Engineer: The target is a DUF3221 domain-containing protein from Bacillaceae, possibly just one domain, and the design is a 68-residue minibinder.

Target: MRSFSMVFSFTILFFLLGCEEKQDIHHGEAGFITQFVSKDQVLIGNVIYSITGDTKISSSSGESLDKSDLQLGMKIQPYYNGSMAESFPAKAEARLLRVMTDDESMRESVMLINVLQQLKRSEEEHFIVTEVERQENAYIMYIMKRSNVDIGFTLTVDAETYEILRMEA

Starting binder: SIDDFSPIVRWVILLLRILVKQGNLQGLRNFLPFYEGELRQAETNIDDYKEIVKQIKLSIAEVEKAQA

Modelled complex:
Amino acid sequence: MRSFSMVFSFTILFFLLGCEEKQDIHHGEAGFITQFVSKDQVLIGNVIYSITGDTKISSSSGESLDKSDLQLGMKIQPYYNGSMAESFPAKAEARLLRVMTDDESMRESVMLINVLQQLKRSEEEHFIVTEVERQENAYIMYIMKRSNVDIGFTLTVDAETYEILRMEA
Amino acid sequence: SIDDFSPIVRWVILLLRILVKQGNLQGLRNFLPFYEGELRQAETNIDDYKEIVKQIKLSIAEVEKAQA
């Protein structure tokens, strides 16, 4: 009698394990929000993320956020479902968008908003911003205009003043 | 208290505190036109939805009158 009970318990456990679909969740490249492409699409670095009803949004400090809390200049660690479409910008379905709120990320956001304002002063444009790196006295980044992605520029930005010191093709 | 603000406003206030602590006046002066631009865009969106609501109410009234 006890041996049949063990077989029954094993069968139930196997049934429960078989009920869930496997989901592929991938670690995206951290980047900055530079455009709201539509109500449900946000450009982060060189990837357009679709936000669905299943997408979670939170801060790295643990606060739960809504889609309407996302803003230009936020540093995001994205996670996406399935595969990334090989367009340019790339496209993916967001599973989690984590707003980075540590001191370094917040300073980067301050710098980026300053840089975007300087760029927008000379023309109406949306930018793809990637490869942001801090060096001793400068930020280095790669930018492209959404209107002409065949031409990219390396920006050198003063780490104290946020002045664009150099823009090289 | 900063906690009384929405997450949008609170996040920007924290960025402003960084600029103030740095004494970075030009950085603050760049923030102003940047967010004035966002404000103008938001005001346009609000005006559009106000007009949409108005037109829906007019359409409801039109159908109600025709069916009375």

Where do they meet?

Analyst: The binder's first two helices lie against the target's helical stretch from M106 to R121 and the region from E63 to M74. All structures and outcomes here are computed predictions, not measurements. Each design is compared with the reference, the best so far.

Engineer: On binder helix 1, I8 touches target D69 and Q71, and L15 touches M106, S109 and V110. Does I8M/L15F gain affinity?

Analyst: No, predicted affinity falls sharply. F15 adds target I113, but M8 only grazes Q71, and binder R10 loses its salt bridge to E63. The ring may crowd the interface, though neither mutation is isolated.

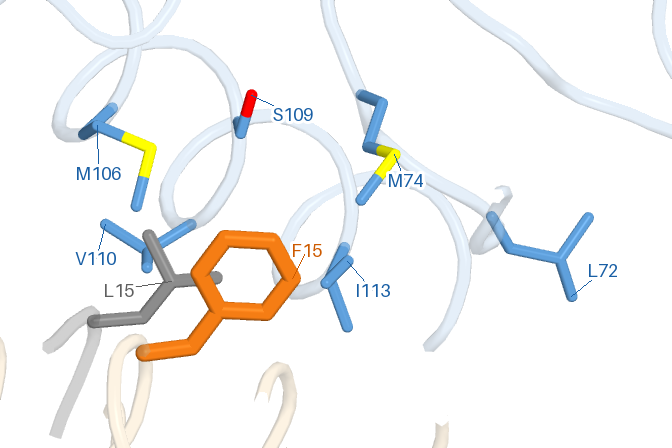
L15F near target M106, S109, V110 and I113, with the old side chain gray, the new orange and target residues blue. Only one of the repeated predictions is pictured each time, with dashes for its possible hydrogen bonds; the text counts only contacts that most of the models share.

Engineer: Binder loop residue N24 hydrogen-bonds to target E160's backbone, and Y35 on helix 2 touches I113. Would N24R/Y35F help or hurt?

Analyst: Hurt badly, in the prediction. No reliable binding arrangement emerges, so the longer arginine and missing hydroxyl both remain suspects.

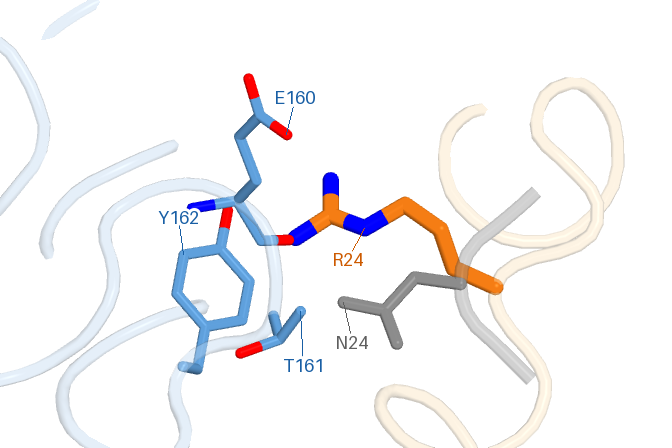
N24R, overlaid on the earlier pose, near target E160, T161 and Y162.

Engineer: W11 on helix 1 spans target Q71, G73, M74, M106, S109 and I113. Could W11Y weaken the interaction?

Analyst: Yes, it likely does. Tyrosine hydrogen-bonds to S109 but loses G73 and I113. Its hydroxyl may suit this largely nonpolar pocket poorly.

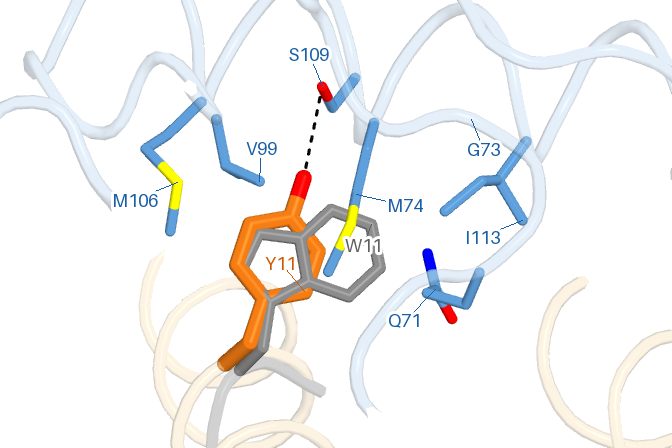
W11Y among target Q71, G73, M74, M106, S109 and I113.

Engineer: F34 on helix 2 nestles against target L72, I113, L116 and Q117. Could F34V cost some grip?

Analyst: Yes, the predicted grip loosens. Valine retains only Q117, apparently too short to reach the hydrophobic patch.

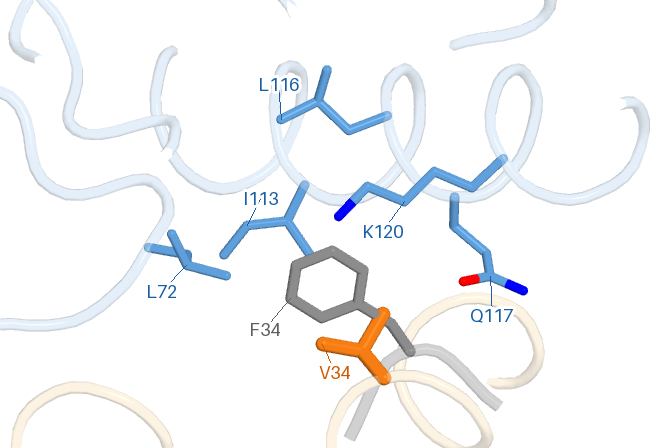
F34V beside target L72, I113, L116 and Q117.

Engineer: Q26 on helix 2 just brushes target N114. Is Q26N a gain?

Analyst: No, predicted affinity is about unchanged. Asparagine skims N114, T161 and E163, suggesting a peripheral position. The reference stays.

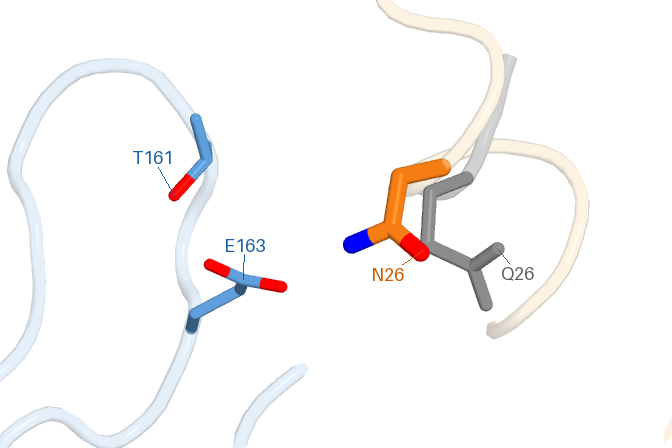
Q26N near target T161 and E163.

Engineer: Back to binder Y35, resting on target I113. Would Y35W help or hurt?

Analyst: The model says it hurts greatly. Tryptophan trades I113 for Q71, and backbone hydrogen bonds from binder I8 to Q71 and F34 to Q117 disappear. Its bulk probably displaces neighbors.

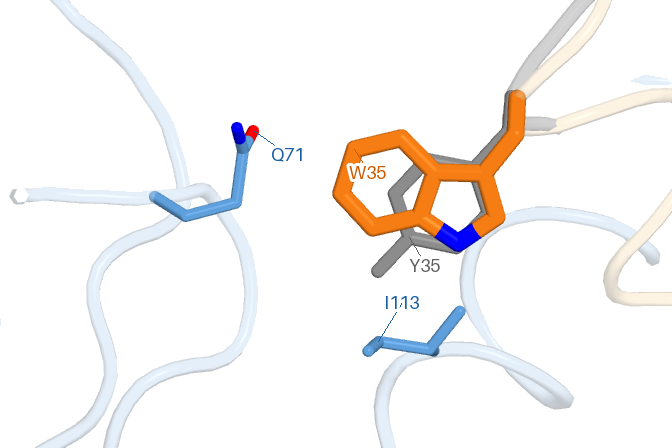
Y35W with target Q71 and I113.

Engineer: V12 on helix 1 grazes target Q71. N30 on helix 2 hydrogen-bonds to N114 and R121 and touches Q117. Could V12I/N30Q weaken binding?

Analyst: Yes, it is expected to, severely, with no dependable placement of the binder. Both side chains grow, and either might misfit.

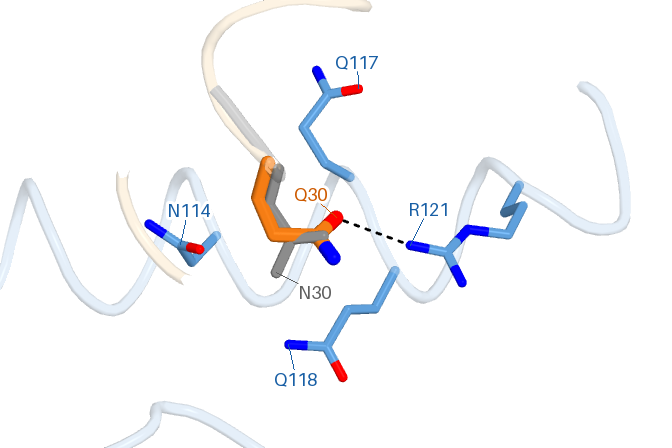
N30Q near target N114, Q117, Q118 and R121.

Engineer: Binder W11 covers the pocket by target M74, and F34 the patch by L116. Could W11S/F34Q cost grip?

Analyst: Yes, the predicted grip loosens drastically, and no convincing complex forms. Replacing both aromatics with polar groups presumably removes too much hydrophobic packing.

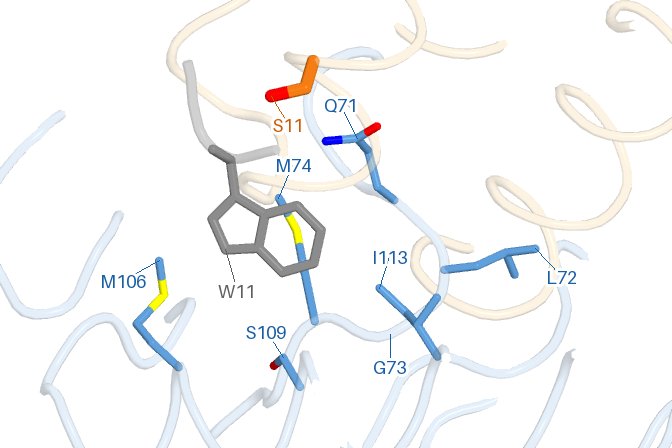
W11S, overlaid on the earlier pose, near target Q71, M74, M106 and I113.

Engineer: Take binder N30 alone, with its bonds to target N114 and R121. Does N30L gain affinity?

Analyst: No, it reduces predicted affinity. Leucine lies against N114, Q117 and Q118 but cannot hydrogen-bond, a likely drawback on this polar surface.

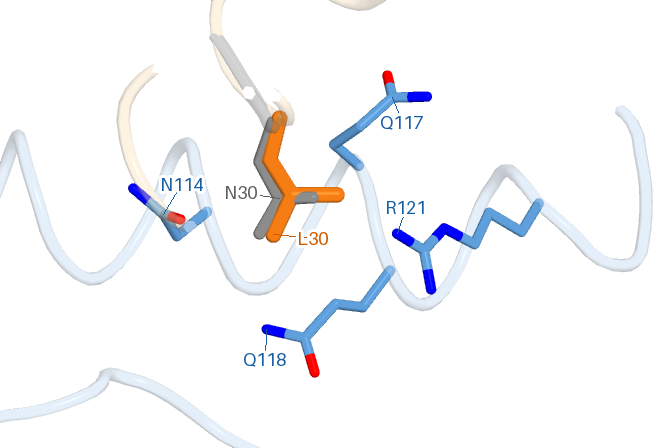
N30L beside target N114, Q117, Q118 and R121.

Engineer: G27 on helix 2 makes faint contact with target N114. Would G27N help or hurt?

Analyst: Hurt heavily, by the calculation, leaving the binder's position uncertain. There may be no room for a side chain here.

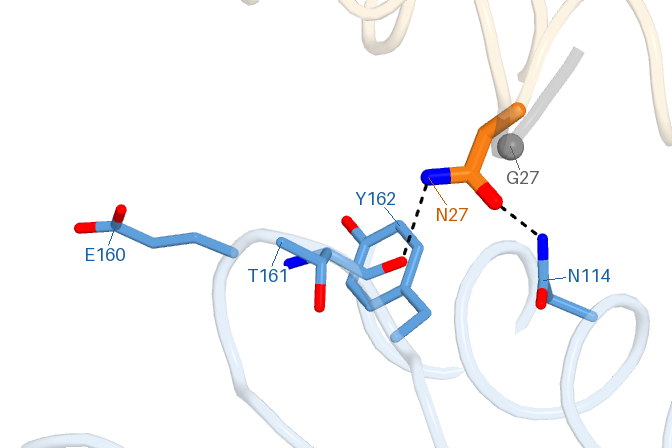
G27N near target N114, E160, T161 and Y162.

Engineer: Binder L15 sits on target M106, S109 and V110, and F34 on L72, I113, L116 and Q117. Could L15F/F34S weaken the interaction?

Analyst: Yes, likely by a lot, and no trustworthy arrangement appears. Losing F34's ring was already costly with valine, so L15F's share is unclear.

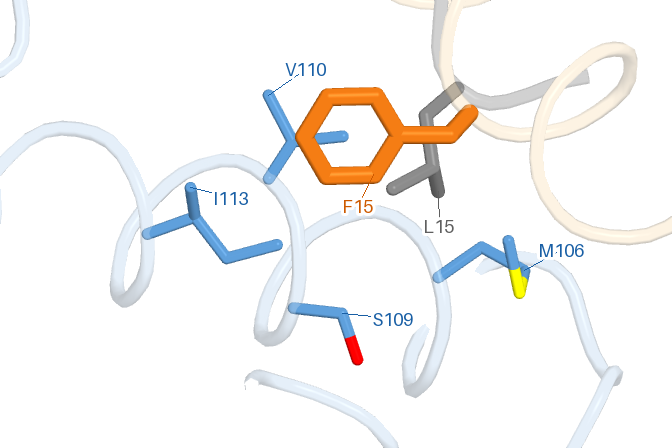
L15F among target M106, S109, V110 and I113.

Engineer: F31 on helix 2 leans on target V110 and I113. Could F31W cost grip?

Analyst: Yes, much of the predicted grip goes, and the binder finds no settled position. Tryptophan is probably too large against this helix.

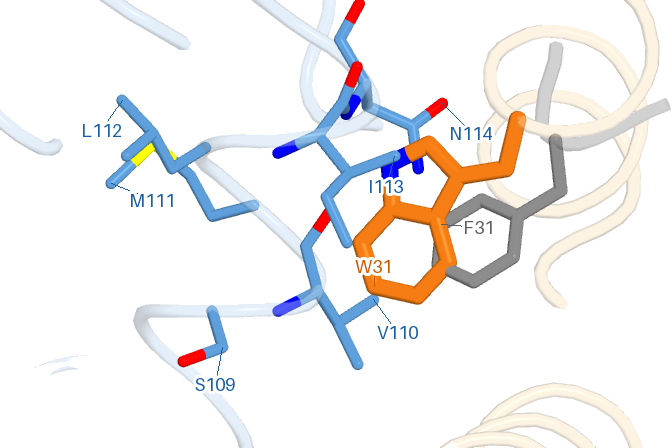
F31W, overlaid on the earlier pose, beside target V110, I113 and N114.

Engineer: Binder I8 touches target D69 and Q71, while K21, also on helix 1, has no lasting contact. Does I8M/K21E gain affinity?

Analyst: Yes, predicted affinity improves, and this becomes the reference. M8 keeps the packing and backbone bond with Q71, while E21 stays out of contact. The contacts don't explain the gain, and neither mutation can claim it alone. It does cast more suspicion on L15F in the earlier I8M pairing.

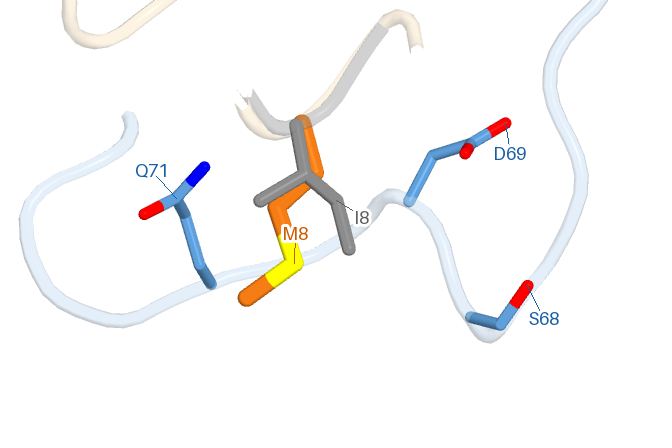
I8M near target S68, D69 and Q71.

Engineer: I46 on helix 3 makes no steady contact with the target. Would I46P help or hurt?

Analyst: Help greatly, in the prediction, so it joins I8M/K21E in the reference. Proline makes no steady contact either, but binder N45 now hydrogen-bonds to target S68's backbone, E38 meets L72, and L19 meets Y162, although M8 stops packing against Q71. Proline's rigidity may reposition the preceding loop.

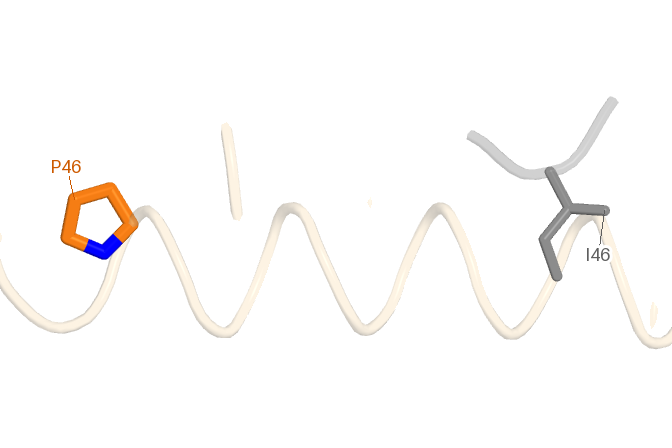
I46P, with the old binder overlaid on the new pose and no target residue close enough to draw.

Engineer: I18 on helix 1 touches target M106, R107 and V110. Could I18V weaken binding?

Analyst: Unlikely; it should stay similar. Valine keeps only V110, so the other contacts seem dispensable. The reference keeps isoleucine.

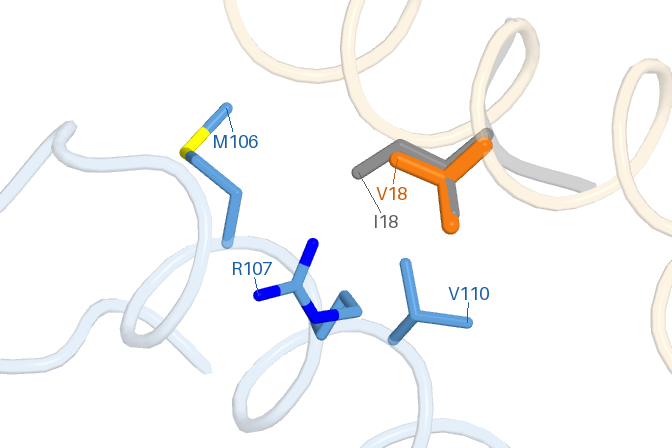
I18V beside target M106, R107 and V110.

Engineer: Binder N30 still bonds to target N114 and R121 and touches Q117. Could N30S cost grip?

Analyst: No, the predicted grip stays about as before, and the reference stands. Serine keeps just the N114 bond, which leucine lacked, suggesting that it matters more than the R121 bond.

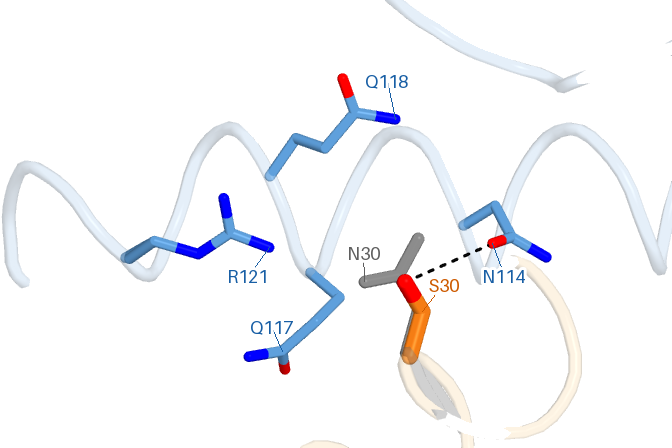
N30S near target N114, Q117, Q118 and R121.

Engineer: Binder W11 still reaches from target Q71 to I113, and Q26 brushes N114. Does W11F/Q26E gain affinity?

Analyst: No, predicted affinity is roughly level, so neither is kept. F11 retains Q71, M74 and M106, E26 still grazes N114, and binder M8 picks up packing against D69 and Q71. This fits tyrosine's hydroxyl being the earlier trouble, though Q26E and the changed reference blur the comparison.

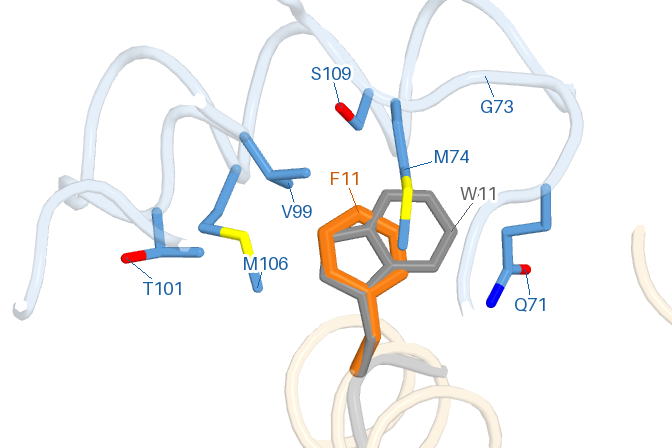
W11F among target Q71, M74 and M106.

Engineer: Which design is best overall?

Analyst: I8M/K21E/I46P, predicted to bind far better than the start.

Final binder: SIDDFSPMVRWVILLLRILVEQGNLQGLRNFLPFYEGELRQAETNPDDYKEIVKQIKLSIAEVEKAQA

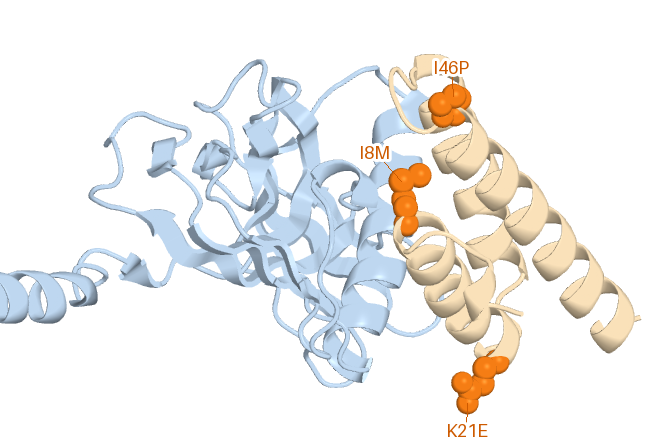
The final complex, with the target pale blue, the binder pale orange and side chains changed from the start as orange spheres.

Engineer: What does this target want from a binder?

Analyst: The predictions favor a closely fitted hydrophobic center. That means binder W11, or perhaps phenylalanine, by target M74 and M106, L15 and F31 over V110, F34 against L72, I113 and L116, and Y35 on I113. Position 30 suits a short polar side chain bonding to target N114, and position 27 suits glycine. Away from direct contact, they favor proline at 46 and the M8/E21 pair, while 18 and 26 tolerate conservative changes.

They disfavor tryptophan at 31 or 35, tyrosine at 11, leucine at 30, a smaller side chain at 34 and, less certainly, phenylalanine at 15.